The target is a HigA family addiction module antitoxin from the Rhizobium/Agrobacterium group, possibly just one domain of it. Its binding site spanned an N-terminal loop, the following helix, and a later loop and helix. All structures and binding outcomes here were computed; none was measured.

Target sequence: MRHVSPLDGPTAEPSGPGSALADLLKKINVSQEDFADAIQTSRFTVNQIVNGKRKVTTAMALKIAKSTNTSAAFWLNLQRDVDAYEAHLRIAEELEAVRVVRKATPPELLVVHLD

Starting minibinder, the first parent: PPNYTEQELDELAMQLKIFPRNPGTPSGALYLAFIRRHGFSREQLREIIRSAGVEDEAEIERKLDAIERALAQ

Backbone model:
């Protein structure tokens, strides 16, 4: 029996960092304008990020993380989820032609002896 | 004493709010591994989901069921 990891590809459109940021700003009662000022960017840029119209870059993730006491990795990982979903849709046909050079090991053969 | 930080707990809470929309994503795998490593109980996960602002008890129970199914894999 073959196990298929739930992470082998996207199953549904991920929420992304924009909605997470909107929720966080609402939770801590900070307006998009005040947040934009705090991270030294425009309200337009923050609004675009919140609405999913602008990607969170590494530089932006650092600013968001510092300002909100979160890790930059959290924001970048959410952006990566979106990017992976979009890439999978874009190259779905190409992926069909990609050859497997390492097959999964059946679970019953994955034995780790711990002494 | 817990072996995770307040920051890690806040980030887990934010991820569980959007679960299960992300189980097929790299982020979902990381937070499932985090849950497995620290052995959070169903009751602890319920409180974490509530702290993220999820108020609908039926939604919370559905999320808990989905998380437990994912952990069993």
């Amino acid at each position: 029996m073959r196990h298929v990891s739930p992470l082998d590809g996207p199953t549904a459109e991920p929420s992304g960092p924009g909605s997470a940021l909107a929720d966080l700003l609402k939770k801590i009662n900070v307006s998009q304008e005040d947040f934009a000022d705090a991270i030294q960017t425009s309200r337009f840029t923050v609004n675009q990020i919140v609405n999913g119209k602008r990607k969170v870059t590494t530089a932006m993730a650092l600013k968001i993380a510092k300002s909100t006491n979160t890790s930059a990795a959290f924001w970048l990982n959410l952006q990566r989820d979106v990017d992976a979903y979009e890439a999978h849709l874009r190259i779905a046909e190409e992926l069909e032609a990609v050859r497997v050079v390492r097959k999964a090991t059946p679970p019953e053969l994955l034995v780790v002896h711990l002494d | 004493p817990p072996n995770y930080t307040e920051q890690e707990l806040d980030e887990l809470a934010m991820q569980l709010k959007i679960f299960p929309r992300n189980p097929g994503t790299p982020s979902g795998a990381l937070y499932l591994a985090f849950i497995r490593r620290h052995g959070f109980s169903r009751e602890q996960l319920r409180e974490i989901i509530r702290s993220a602002g999820v108020e609908d008890e039926a939604e919370i129970e559905r999320k808990l069921d989905a998380i437990e199914r994912a952990l069993a894999q």

The 73-residue binder began with its first helix against target Ser15, Asp23, Thr70, Ser71 and Phe74. The following loop and second helix reached target Glu13, Asn77, Arg80 and Asp81, and the third helix met target Lys27. Each mutant was compared with its parent, the best design up to then.

## Mutant 1

Under p.Met14Val, p.Pro26Gln and p.Ser27Gln, the predicted interface became much weaker. No reliable pose emerged. In the parent, Met14 had rested on target Phe74, Pro26 on target Arg80, and Ser27 had hydrogen-bonded to target Asn77 and Asp81. Glutamine may have been too long to replace that serine, though no change was tested alone.

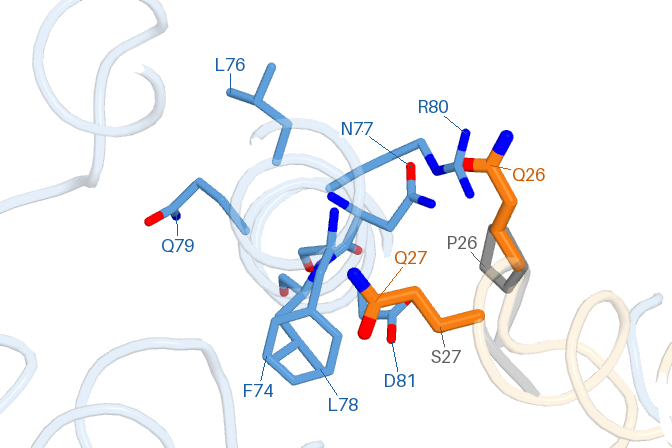
Binder p.Ser27Gln and p.Pro26Gln, laid onto the parent's pose near target Asn77, Arg80 and Asp81, with old side chains gray, new ones orange and target residues blue. These views use one predicted model apiece and draw its polar contacts as dashes; the discussion ignores those that don't recur across predictions.

## Mutant 2

With p.Gly24Arg and p.Thr25Leu, predicted affinity fell sharply, leaving no dependable pose. Binder Gly24 had only brushed the target's N-terminal loop, while Thr25 had hydrogen-bonded to target Asp81. Leucine lacks that hydroxyl, and replacing glycine restricts a loop's backbone; either could have mattered.

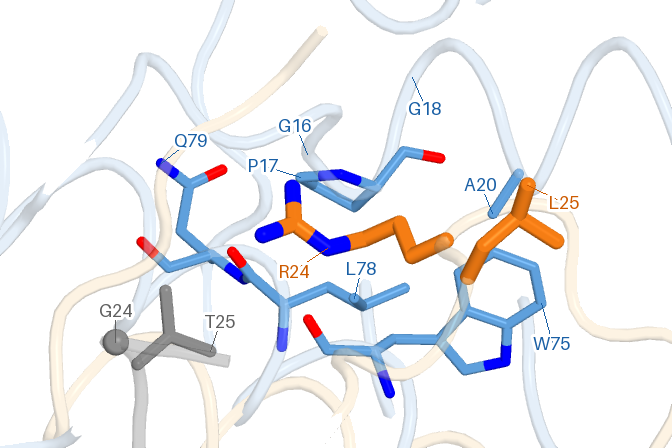
Binder p.Gly24Arg and p.Thr25Leu, laid onto the parent's pose near target Gly16, Pro17 and Leu78.

## Mutant 3

Once p.Pro23Arg was introduced, the modelled interaction strengthened, and this mutant became the parent. The loop proline had made no lasting contact, and the arginine only grazed target Leu7 to Pro10. Binder Asp10 gained a salt bridge to target Lys27, so the benefit may have been indirect.

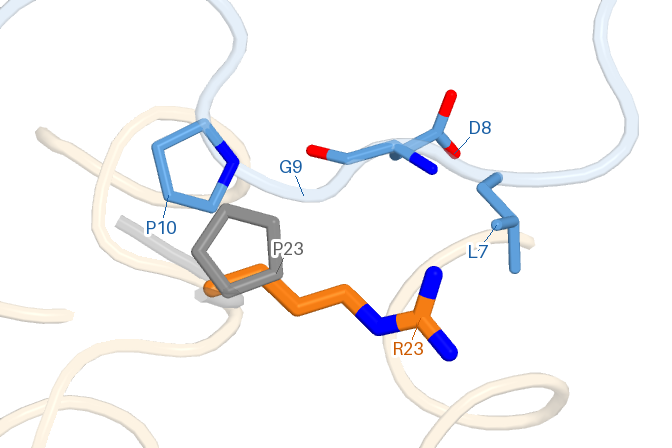
Binder p.Pro23Arg beside target Leu7, Asp8, Gly9 and Pro10.

## Mutant 4

With p.Gln7Ala and p.Arg21Met, predicted binding suffered badly. The mutant could not be placed confidently. Binder Gln7 had lain along target Asn69 to Ser71, hydrogen-bonding to the Thr70 backbone, and Arg21 had bonded to the target's Glu13 backbone. Neither replacement side chain could donate such bonds.

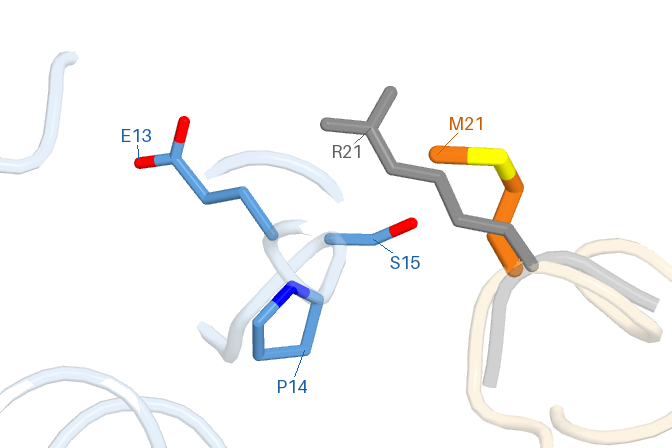
Binder p.Arg21Met near target Glu13, Pro14 and Ser15.

## Mutant 5

Under p.Asp10Trp and p.Arg69Leu, the computed interface became weaker and its pose uncertain. Binder Arg69, in the fourth helix, had no regular target partner. Removing the Asp10 carboxylate that paired with target Lys27 seemed the likelier cause.

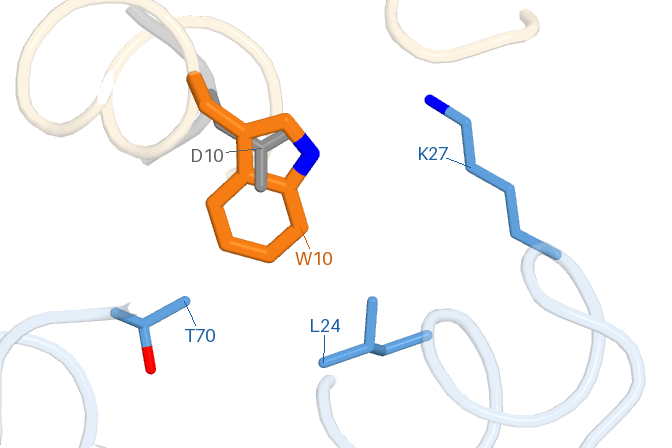
Binder p.Asp10Trp near target Leu24, Lys27 and Thr70.

## Mutant 6

Through p.Met14Ile and p.Ile18His, both in the first helix, predicted affinity rose, and both were kept. Met14 had touched target Leu24 and Phe74; the branched isoleucine also reached Ala20 and Asp23. His18 preserved the contact with target Ser15 and added a hydrogen bond to Asp23, impossible for isoleucine. Elsewhere, binder Asp10 packed against target Lys27, Asn22 bonded to target Ser15, and Tyr31 settled on target Phe74.

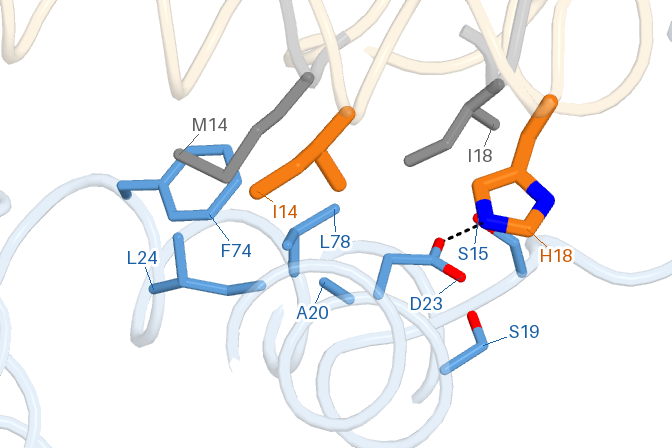
Binder p.Met14Ile and p.Ile18His among target Ser15, Ala20, Asp23, Leu24 and Phe74.

## Mutant 7

Once p.Gln7Tyr and p.Asn22His were introduced, the predicted interaction weakened greatly, with no trustworthy pose. Binder Gln7 had leaned on target Thr70 and Ser71, and Asn22 had hydrogen-bonded to target Ser15 and its backbone. Rings may have fitted poorly where these slimmer amides sat.

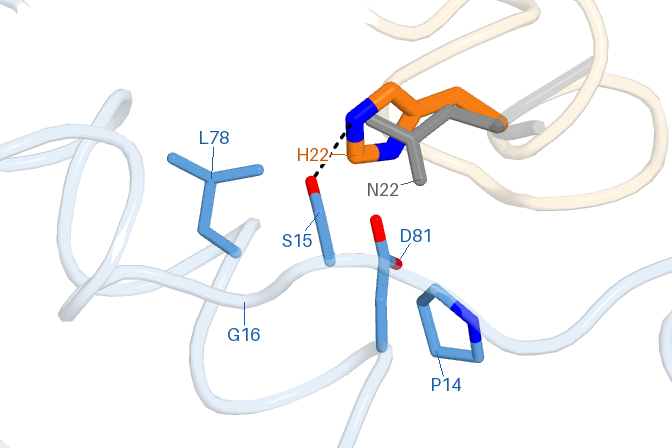
Binder p.Asn22His near target Pro14, Ser15 and Gly16.

## Mutant 8

As for p.Asn22Tyr and p.Tyr31Asp, modelled binding suffered heavily. No convincing pose remained. The pair replaced the binder's amide bonded to target Ser15 with a large ring, and its ring on target Phe74 with a short acid, presumably a poor partner for that greasy surface.

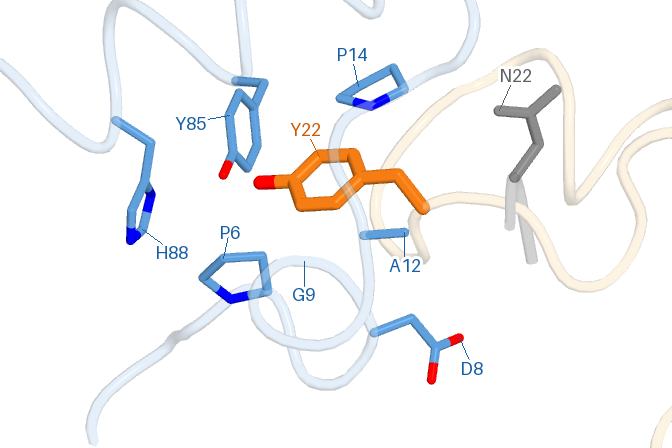
Binder p.Asn22Tyr near target Gly9, Ala12 and Pro14.

## Mutant 9

Under p.Gln15Phe and p.Arg21Lys, the predicted interface became much stronger, giving a new parent. Binder Gln15 had skimmed target Phe74 and Leu78, and Phe15 skimmed only Leu78. Arg21 had packed against target Ser15, whereas Lys21 just brushed target Ala12 and Glu13. Binder Glu11 gained contact with target Thr70, but Ile14 left target Asp23 and Asn22 lost its bond to the Ser15 backbone. These contacts did not explain so large a gain.

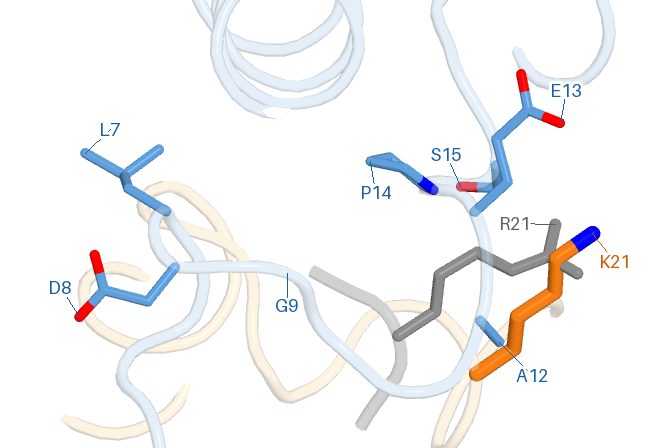
Binder p.Arg21Lys beside target Ala12, Glu13 and Ser15.

## Mutant 10

With p.Gln7Leu, p.Lys17Tyr and p.His18Tyr, computed affinity fell steeply, and no pose was credible. Binder Gln7 had touched target Thr70 and Ser71, while Lys17 and His18 had held target Asp23 by a salt bridge and a hydrogen bond. Two tyrosines offered that acid no positive charge and may have crowded it.

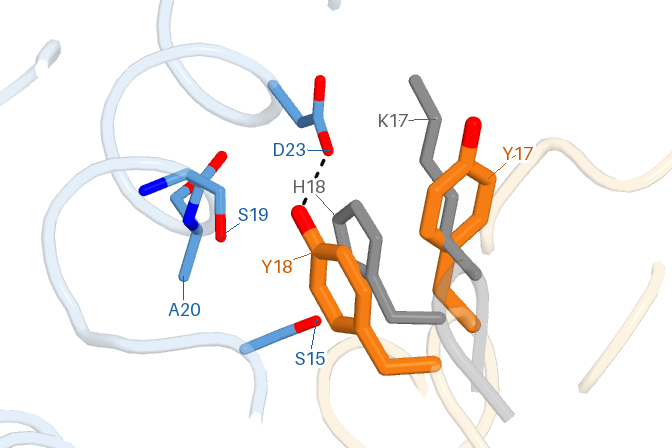
Binder p.His18Tyr and p.Lys17Tyr near target Ser15, Ser19 and Asp23.

## Mutant 11

Once p.Asn22Thr, p.Tyr31Arg and p.Ala52Met were introduced, the modelled interaction weakened markedly. Binder Thr22 lost asparagine's hydrogen bond to target Ser15, and Arg31 scarcely reached target Phe74. Met52 packed against target Asp23 and Lys27, more than alanine had, but neighbouring binder Ser51 lost its bonds to Lys27. The added packing apparently could not offset the losses.

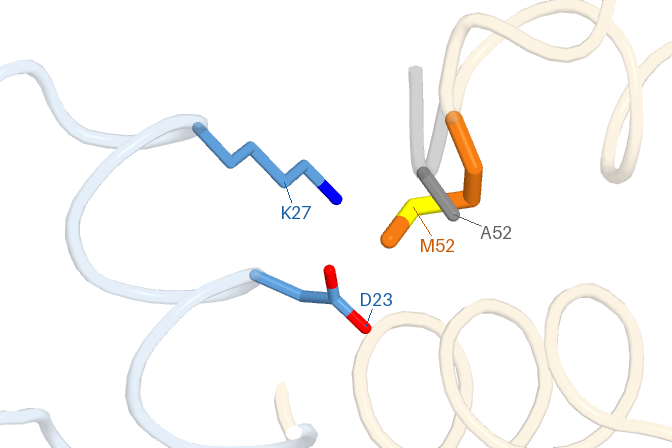
Binder p.Ala52Met beside target Asp23 and Lys27.

## Mutant 12

With p.Asp10Glu and p.Ile60Val, predicted binding improved, and both were carried forward. Binder Glu10 kept the salt bridge to target Lys27, perhaps more comfortably with its longer reach. Position 60 stayed off the interface. Binder Gln7 gained a bond to the target's Asn69 backbone, while Ser51 lost one of its bonds to Lys27.

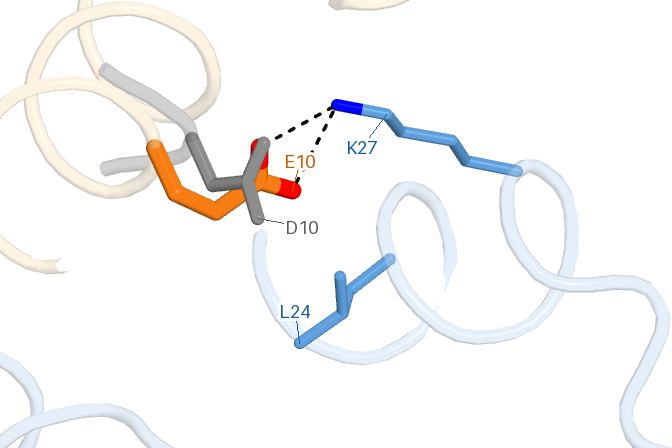
Binder p.Asp10Glu near target Leu24 and Lys27.

## Mutant 13

Under p.Gln7Thr and p.Ile14Tyr, the computed interface became far weaker. The shorter binder Thr7 touched only target Thr70, losing Asn69 and Ser71. Tyr14 bonded to target Ser19 and Ala20 and reached Leu78, but gave up Leu24. The binder shifted, possibly to accommodate the ring, and its Glu10 bridge to target Lys27 broke.

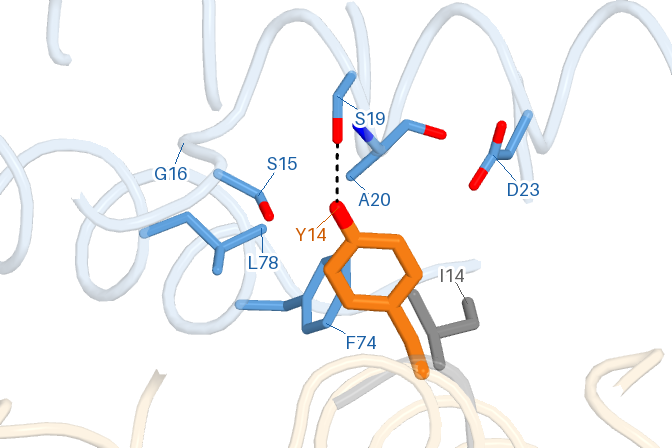
Binder p.Ile14Tyr near target Ser19, Ala20, Phe74 and Leu78, with the parent laid onto the new pose.

## Mutant 14

Through p.Tyr4Pro, p.Pro26Gln and p.Leu30Gln, predicted affinity rose, and all three entered the parent. Binder position 4 remained away from the target. Gln26 kept contact with target Arg80 but not Asp81, and Gln30, like leucine, only grazed target Asn77 and Arg80. Binder Asn22 lost its bond to target Ser15. The contacts left the improvement unexplained.

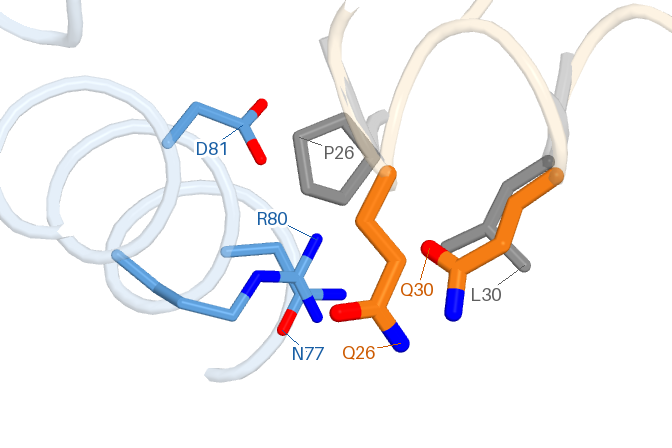
Binder p.Pro26Gln and p.Leu30Gln beside target Asn77, Arg80 and Asp81.

## Mutant 15

Once p.Glu11Tyr and p.Ser27Thr were introduced, the predicted interaction weakened severely. Binder Tyr11 kept glutamate's packing and its bond to the target's Ser71 backbone, but lost the bond to that serine's side chain. Thr27 kept its bonds to target Arg80 and Asp81 and added contact with Leu78. Binder Gln7 lost target Thr70 and Ser71, and Ile14 lost target Leu24, suggesting that extra bulk had unseated the first helix.

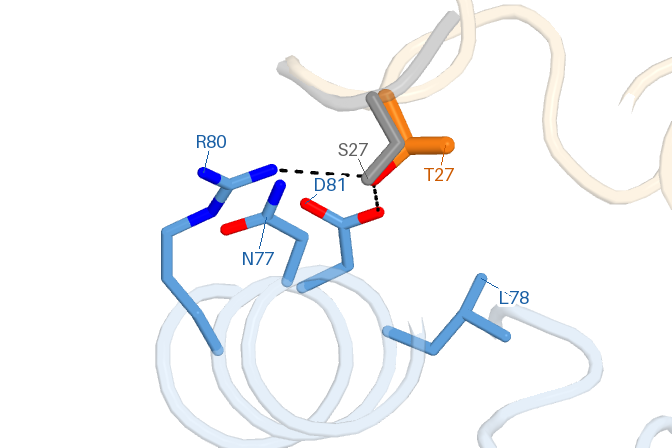
Binder p.Ser27Thr beside target Leu78, Arg80 and Asp81.

## Mutant 16

As for p.Glu10Arg and p.Glu11Gln, modelled binding suffered greatly. Binder Gln11 reproduced glutamate's contacts with target Thr70, Ser71 and Phe74. Arg10 traded the salt bridge with target Lys27 for a bond to the target's Asn69 backbone. Charge reversal beside that lysine was the likelier culprit, although both acids were removed together.

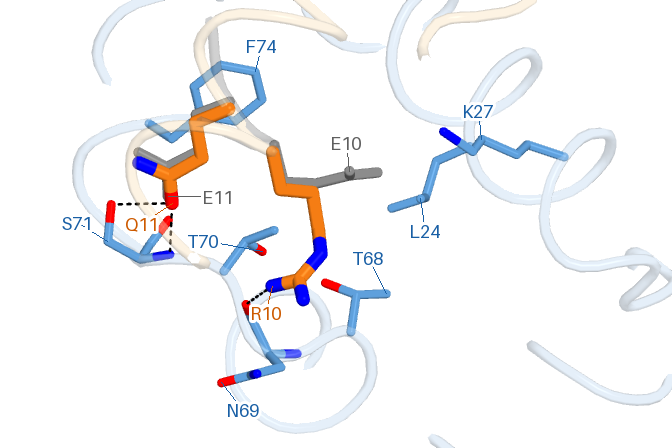
Binder p.Glu11Gln and p.Glu10Arg near target Lys27, Asn69, Ser71 and Phe74.

## Mutant 17

Under p.Asn22Tyr and p.Ser27Asp, the predicted interface became much weaker, with no assured pose. Binder Asn22 had only brushed target Ser15, whereas Ser27 had hydrogen-bonded to target Arg80 and Asp81. An aspartate there may have repelled Asp81, though Tyr22 had also appeared in an earlier loss.

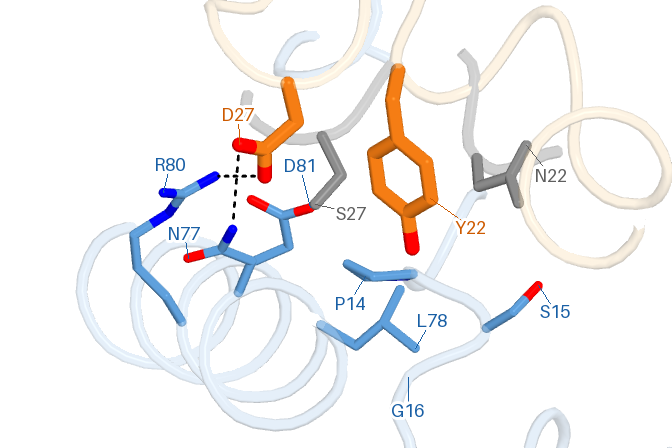
Binder p.Ser27Asp and p.Asn22Tyr near target Ser15, Arg80 and Asp81.

## Mutant 18

With p.Arg23Ile, predicted affinity held about steady, and the parent stayed. Neither residue engaged the target consistently, although binder Lys21 and Asn22 gained contacts around target Ser15. The earlier benefit at this position may therefore have come from removing proline.

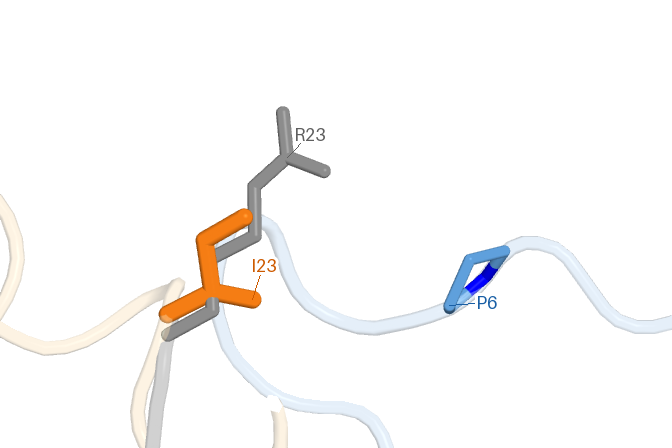
Binder p.Arg23Ile with target Pro6.

## What the predictions favored

Mutant 14 was the best design, with a confidently modelled interface and far better predicted binding than the start. It carried p.Tyr4Pro, p.Asp10Glu, p.Met14Ile, p.Gln15Phe, p.Ile18His, p.Arg21Lys, p.Pro23Arg, p.Pro26Gln, p.Leu30Gln and p.Ile60Val.

Its sequence: PPNPTEQELEELAIFLKHFPKNRGTQSGAQYLAFIRRHGFSREQLREIIRSAGVEDEAEVERKLDAIERALAQ

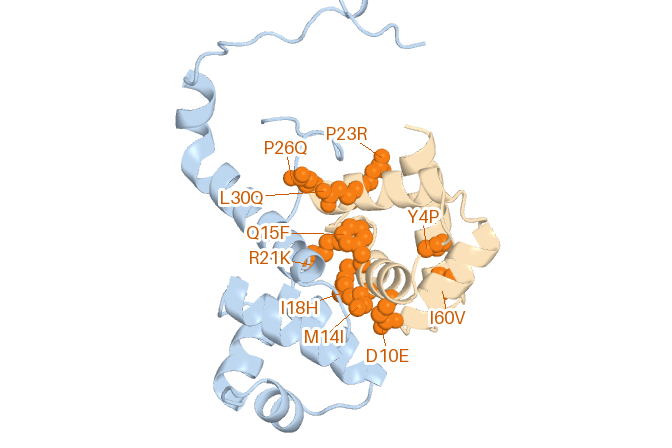
The whole final complex, with the target pale blue, the binder pale orange and side chains differing from the start as orange spheres.

Most changes came in groups, so these preferences were inferred. The predictions favored a hydrophobic core: binder Ile14 against target Ala20, Leu24 and Phe74, with Tyr31 also on Phe74 and Phe15 on target Leu78. Around it they favored an acid at binder position 10 for target Lys27, Lys17 and His18 for target Asp23, and Gln7 and Glu11 along target Thr70 and Ser71. Small hydroxyl side chains, binder Thr25 and Ser27, suited target Asp81, while the binder's Ser51 backbone held target Lys27.

They disfavored mutants with a positive charge facing target Lys27, an acid facing target Asp81, charged replacements for binder Tyr31, or tyrosines at binder positions 11, 14, 17 and 18. Every mutant replacing binder Gln7, Asn22 or Ser27 also lost ground. Binder position 23 accepted arginine or isoleucine, and position 26 accepted glutamine.